The target was the putative HTH-type transcriptional regulator YbaQ.

Target sequence: MLMHNPPHPGEVLRELCLEPLGLTVTAAAEALGVSRKTLSAVLNGKAGISPEMAIRLSIAFDTSAESWMNQQSQYELWHAEQHRNELNVKKLVAA

Starting nanobody, numbered sequentially along the chain: QVQLQESGGGLVQPGGSLRLSCAASGSTGSINVVGWYRQTPGNQRELVATITGQHVTKYADSLKGRFTISRENAENTVYLQMNSLKPEDTAIYYCKYRILTDSYRLYEYWGQGTQVTVSS

Modelled complex:
């Protein structure tokens, strides 16, 4: 089921992982094995969660990699759905 | 909806111990973080400790080694073990849940608070 206007996974990461533990972006990026720029892009909603990033998050924060991918998918599907009528798609039916 | 119930506060002498409990009713979602906070009159709530679903913990620097946050098998109860209590630990202690719901939304819930008083 498509959920209404879910938060970007970066917001979830900031609010449920970084802020509660007092982690700086620099410290979190170091723990994740990524550049600060890469992590900042995710946190600011400029980039989504890649499968590799989902695995890194699952290791660092003991979360499900699948959960991160699901959050990303829900976010992207909801935003794409707002433009449903612009897709110009014809329903295919059996003859 | 999540409802939180703190308990375990009370009056204790310096050097004593207390164990605070935070029981949650309802769904705590797919990801959650639980924290204990404390507040003295005229001041903002300050973080005491946090714990993730993985049992990763963080403590306020001034409390390191005296307080221990933990979660039980039920996953709906979080504890704060407070040892070697000092008068400056006197405060109202609150638990807070931040959760990602199964509907992919972020919510924050606070308990009602439990009073801890350390005095001889």
């Amino acid at each position: 089921m498509l959920m209404h206007n879910p938060p970007h996974p970066g917001e979830v990461l900031r609010e449920l992982c970084l802020e509660p533990l007092g982690l700086t972006v620099t410290a979190a990026a170091e723990a994740l094995g990524v550049s600060r720029k890469t992590l900042s892009a995710v946190l600011n909603g400029k980039a989504g969660i890649s499968p590799e990033m989902a695995i890194r998050l699952s290791i660092a924060f003991d979360t499900s990699a699948e959960s991160w991918m699901n959050q990303q998918s829900q976010y992207e599907l909801w935003h794409a759905e707002q433009h449903r009528n612009e897709l110009n798609v014809k329903k295919l039916v059996a003859a | 909806q999540v409802q939180l119930q703190e308990s375990g506060g009370g009056l204790v002498q310096p050097g004593g111990s207390l164990r605070l409990s935070c029981a949650a009713s309802g769904s705590t979602g797919s990801i959650n973080v639980v924290g204990w906070y404390r507040q003295t009159p005229g001041n903002q709530r300050e973080l005491v400790a946090t714990i993730t679903g993985q049992h990763v913990t963080k403590y306020a620097d001034s409390l390191k080694g005296r307080f221990t946050i933990s979660r039980e098998n039920a996953e709906n109860t979080v504890y704060l073990q407070m040892n070697s209590l000092k008068p400056e630990d006197t405060a109202i202690y609150y638990c807070k849940y931040r959760i990602l719901t199964d509907s992919y939304r972020l919510y924050e819930y606070w308990g009602q608070g439990t009073q801890v008083t350390v005095s001889s």

All structures and binding effects reported here were predicted by computation, and none were measured.

## Step 1: S103L

The S103L mutation enlarged a CDR3 serine that only grazed the target's Met3. For this binder, it was predicted to be roughly binding-neutral. Leucine rested against Met3, while the binder's Lys58 lost contact with the target's Gly22. Extra contact so near the target's N-terminus seemed to be worth little, and the starting design remained the current lead.

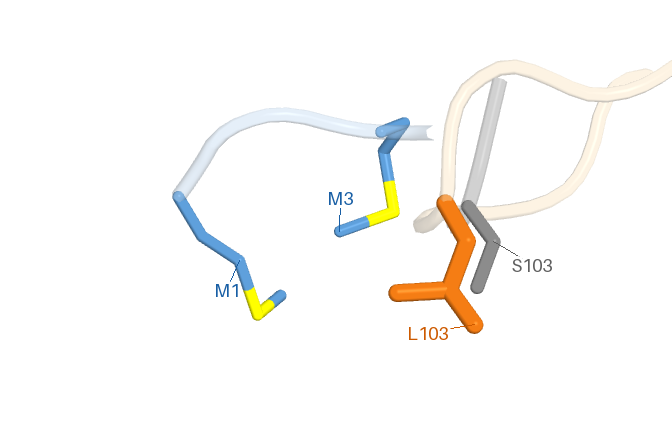
S103L beside the target's Met1 and Met3, with the old side chain gray, the new one orange and target residues blue. Each close-up shows one of several predicted models, with close polar atoms joined by dashes; only those that persist from model to model count as bonds in the text.

## Step 2: K58P

In CDR2, K58P replaced a lysine lying against the target's Leu21 and Gly22. Our model suggested that it greatly enhanced recognition of the target, and it became the current lead. Proline kept only the Leu21 contact, the binder's Ile31 reached the target's Ser67, and the binder's Gln54 rearranged its hydrogen bonding with the target's Asp62. A rigid, nonpolar ring may have suited Leu21 better than a flexible lysine, although the contacts hardly explained so large a gain.

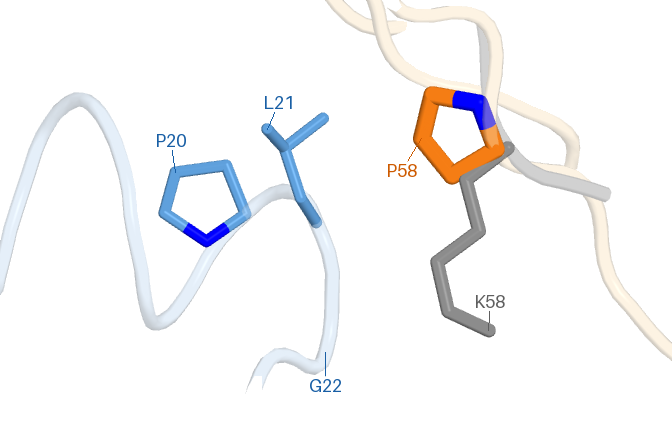
K58P with the target's Pro20, Leu21 and Gly22.

## Step 3: E108K

E108K reversed the charge of a CDR3 glutamate that had no lasting contact with the target. In terms of predicted binding, it was a major setback from the current lead and was dropped. The pose shifted, with Lys108 forming salt bridges to the target's Glu11 and Glu15, and the binder's Lys96 to Glu15 and Glu19. Meanwhile, the binder's Ile31 left the target's Leu16, Ser67 and Trp68. The acidic patch may have drawn the binder off its seat, trading hydrophobic packing for less valuable ion pairs.

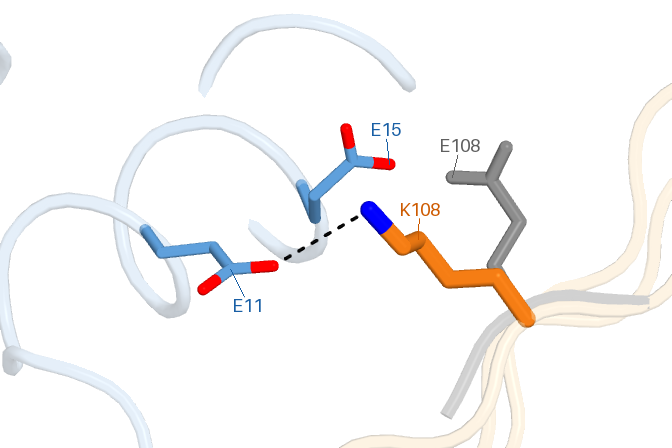
E108K with the target's Glu11 and Glu15, the old binder overlaid on the new pose.

## Step 4: P58N

P58N put asparagine in place of the CDR2 proline that touched the target's Leu21. The binder bearing it was predicted to engage the target far less tightly than the current lead, so proline stayed. No reliable pose emerged. Short, polar asparagine probably offered Leu21 less nonpolar surface than either a proline ring or a long lysine stem.

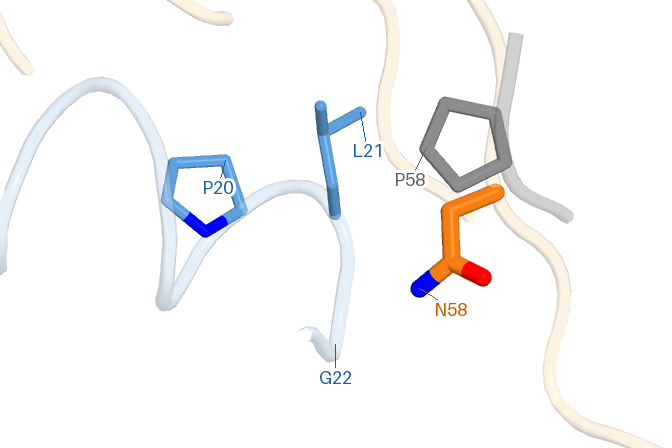
P58N with the target's Pro20, Leu21 and Gly22.

## Step 5: T52L

Thr52 in CDR2 touched only the target's Leu21, and T52L made it larger and fully nonpolar. With this mutation included, the binder was expected to outbind the current lead by a wide margin, and it took over as lead. Leu52 reached the target's Cys17 and Phe61 as well as Leu21. Nearby, the binder's Val56 gained contact with Phe61, and the backbone of its His55 hydrogen-bonded to the target's Asp62. Leucine likely filled a hydrophobic recess between helices that threonine had left partly empty.

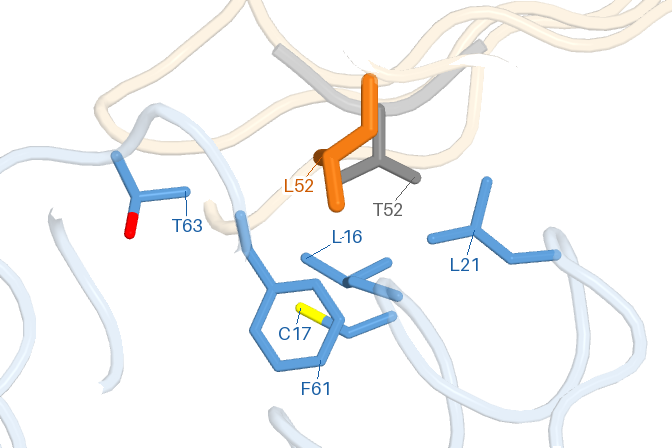
T52L among the target's Leu16, Cys17, Leu21, Phe61 and Thr63.

## Step 6: L100G

L100G removed the side chain of a CDR3 leucine that sat against the target's Val12 and Gln71. For this binder, the mutation was predicted to hinder binding severely, and it was discarded. The complex could not be modelled with confidence. Glycine presumably left a gap between those two helical residues, and it may also have loosened the CDR3 loop.

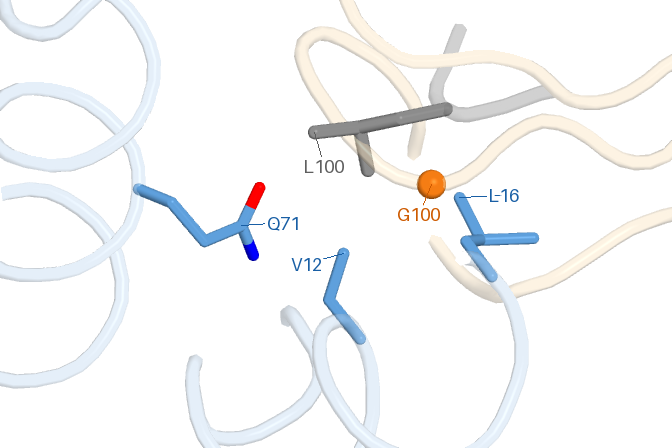
L100G with the target's Val12, Leu16 and Gln71.

## Step 7: I31P

Ile31 in CDR1, changed here by I31P, nestled against the target's Leu16, Thr63, Ser67 and Trp68. Our model suggested that the mutation badly hindered recognition, so isoleucine was kept. Proline held on to Leu16 and Thr63 but missed Ser67 and Trp68, and the binder's His55 and Tyr104 lost their backbone hydrogen bonds to the target. The ring was probably too short to fill this largely hydrophobic site, and it may have constrained the loop awkwardly.

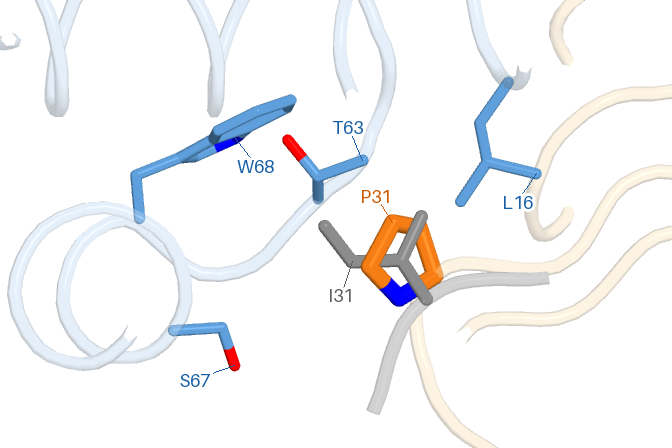
I31P with the target's Leu16, Thr63, Ser67 and Trp68.

## Step 8: H55T

H55T altered a CDR2 histidine whose backbone hydrogen-bonded to the target's Asp62. In terms of predicted binding, it was neither a real gain nor a real loss, and the current lead stood. Thr55 merely brushed Asp62. Neither the histidine ring nor that hydrogen bond appeared to contribute much.

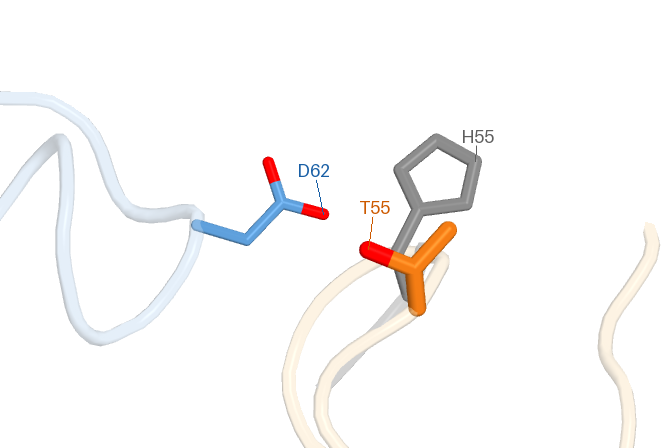
H55T beside the target's Asp62.

## Step 9: I31R

I31R placed a long, charged side chain where the CDR1 isoleucine met the target's Leu16, Thr63, Ser67 and Trp68. The binder bearing it was predicted to engage the target much less tightly than the current lead, and it was set aside. Arginine hydrogen-bonded to Ser67 but gave up the isoleucine's packing, while the binder's Val56 came away from the target's Leu21 and Phe61. Taken with the proline result, this suggested that the site needed nonpolar bulk of the right shape, which a hydrogen bond could not replace.

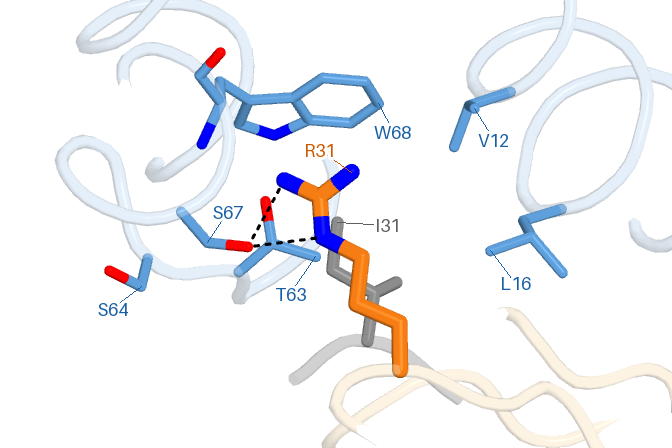
I31R with the target's Val12, Leu16, Thr63, Ser64, Ser67 and Trp68.

## Step 10: S103R

S103R introduced arginine at the CDR3 serine that lightly touched the target's Met3. With it included, the binder was expected to track the current lead closely, and serine was retained. Arginine lay against Met3, as leucine had. The similar outcomes for such different side chains pointed to a tolerant position at the edge of the interface.

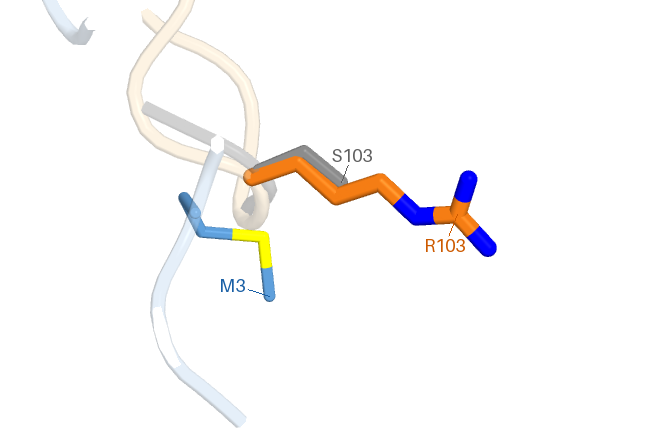
S103R beside the target's Met3.

## Step 11: H55V

H55V put a small, branched hydrophobe at the CDR2 position whose backbone bonded to the target's Asp62. For this binder, it was computed to be about binding-neutral and was not carried forward. Val55 and the binder's Thr57 now touched the target's Leu21, and Val55 also reached Phe61, but the binder's Val56 and Pro58 lost their contacts there. The loop seemed to cover the same hydrophobic patch with different residues, for no net gain.

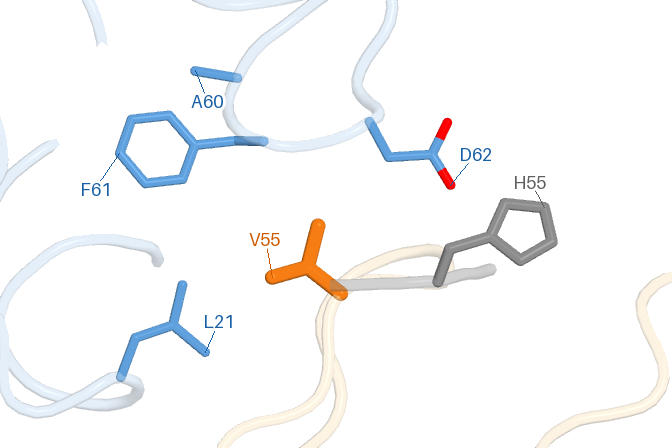
H55V with the target's Leu21, Ala60, Phe61 and Asp62.

## Step 12: L52Y

L52Y substituted tyrosine for the CDR2 leucine lodged among the target's Cys17, Leu21 and Phe61. Our model suggested that it sharply hindered recognition, and leucine stayed. No dependable binding pose was found. A recess that favored leucine over the smaller threonine probably lacked room for a rigid aromatic ring and its hydroxyl.

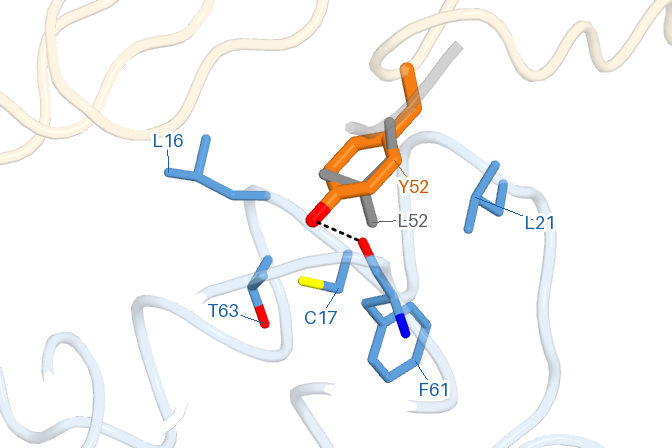
L52Y among the target's Leu16, Cys17, Leu21, Phe61 and Thr63.

## Step 13: L100I

L100I changed only the branching of the CDR3 residue that spanned the target's Val12 and Gln71. In terms of predicted binding, it fell behind the current lead, though less drastically than glycine had, and was dropped. Isoleucine kept Val12 but lost Gln71. The binder's Arg105 also lost its hydrogen bonds to the backbone of the target's His4 and Asn5, and its Ile31 left the target's Thr63. Branching nearer the backbone may have nudged CDR3 out of place, suggesting that shape mattered alongside hydrophobicity.

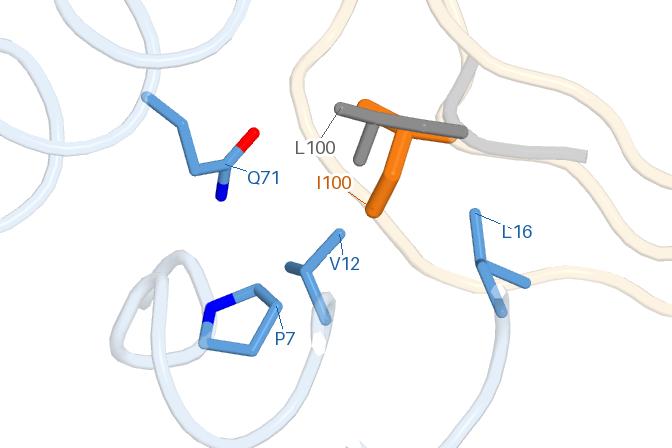
L100I with the target's Pro7, Val12, Leu16 and Gln71.

## Step 14: P58R

P58R exchanged the CDR2 proline resting on the target's Leu21 for arginine. The binder bearing it was predicted to engage the target more tightly than the current lead, and replaced it. Arg58 preserved the Leu21 contact and added a hydrogen bond to the backbone of the target's Pro20. Elsewhere, the binder's Arg98 gained the target's Leu16 and its Ile31 lost Thr63. Arginine's stem likely supplied the nonpolar surface that asparagine lacked, while its tip reached a carbonyl at the helix end that the original lysine had not bonded.

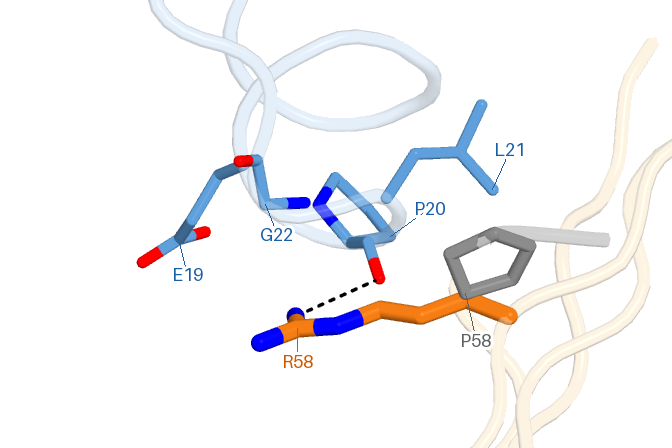
P58R with the target's Glu19, Pro20, Leu21 and Gly22.

## Step 15: S103R

S103R was tried on the Arg58 lead, in which the CDR3 serine still only skimmed the target's Met3. With the mutation included, the binder was expected to perform much like the current lead, which was kept. Arginine again settled against Met3 without other contact changes, reinforcing the view that this position contributed little.

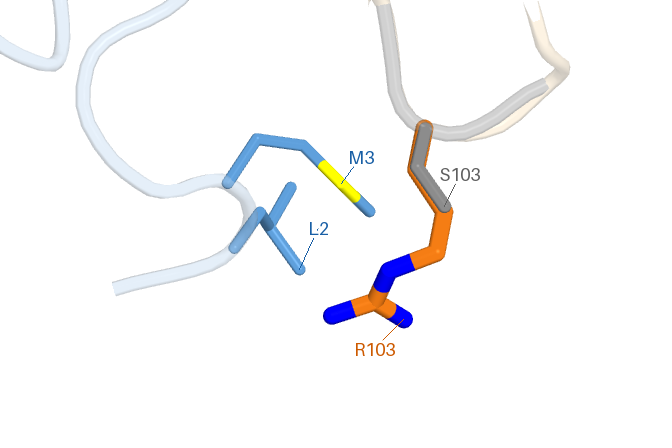
S103R with the target's Leu2 and Met3.

## Step 16: Y104H

Y104H shrank a CDR3 tyrosine that touched the target's Met3, Asn70, Gln71 and Gln74 and hydrogen-bonded to Gln71 through its backbone. For this binder, the mutation was predicted to be essentially binding-neutral, so tyrosine remained. Histidine kept Asn70, Gln74 and the backbone bond, and added a side-chain hydrogen bond to Gln71. It lost Met3, and the binder's Arg105 lost its bond to the target's Asn5. The new polar contact may have offset these losses, with either ring suiting this amide-rich helix face.

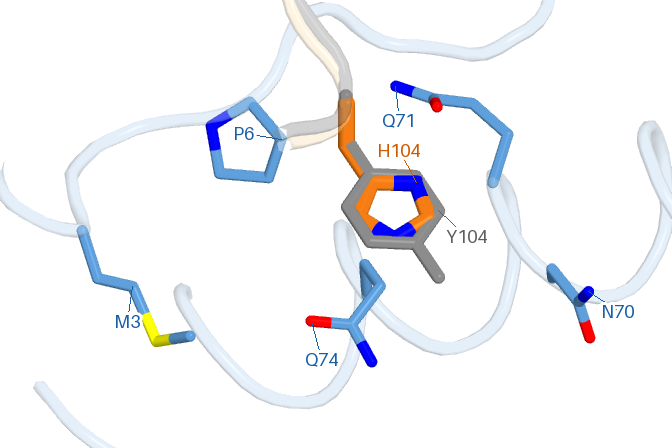
Y104H with the target's Met3, Pro6, Asn70, Gln71 and Gln74.

## The final design and the target's preferences

The best design was the lead from step 14, which differed from the start by T52L and K58R. It was predicted to bind far better than the starting nanobody, with a confidently modelled interface.

Final sequence: QVQLQESGGGLVQPGGSLRLSCAASGSTGSINVVGWYRQTPGNQRELVATILGQHVTRYADSLKGRFTISRENAENTVYLQMNSLKPEDTAIYYCKYRILTDSYRLYEYWGQGTQVTVSS

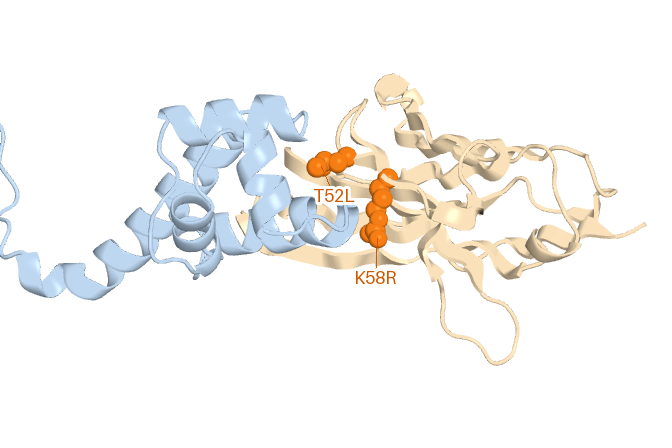
The final complex, with the target pale blue, the binder pale orange and the side chains that differ from the start as orange spheres.

The predictions favored closely fitted aliphatic side chains at three binder positions: isoleucine at 31 against the target's Leu16, Ser67 and Trp68, leucine at 52 against Cys17 and Phe61, and leucine at 100 between Val12 and Gln71. At binder position 58, they favored nonpolar contact with the target's Leu21, best supplied by an arginine that also bonded to the Pro20 backbone.

Several supporting binder residues were never mutated, so their importance was inferred from contacts alone. Arg98 paired with the target's Glu15 and Glu19, Arg105 bonded to the backbone of His4 and Asn5, and Val33, Thr50, Val56 and Leu106 covered the surface around the target's Val12, Leu16, Pro20 and Leu21. Binder positions 55, 103 and 104 tolerated the substitutions tried but gained nothing from them.

The predictions argued against proline or arginine at binder position 31, tyrosine at 52, asparagine at 58, and glycine or isoleucine at 100. They also disfavored lysine at 108, where new salt bridges came at the expense of the hydrophobic fit that this target appeared to reward most.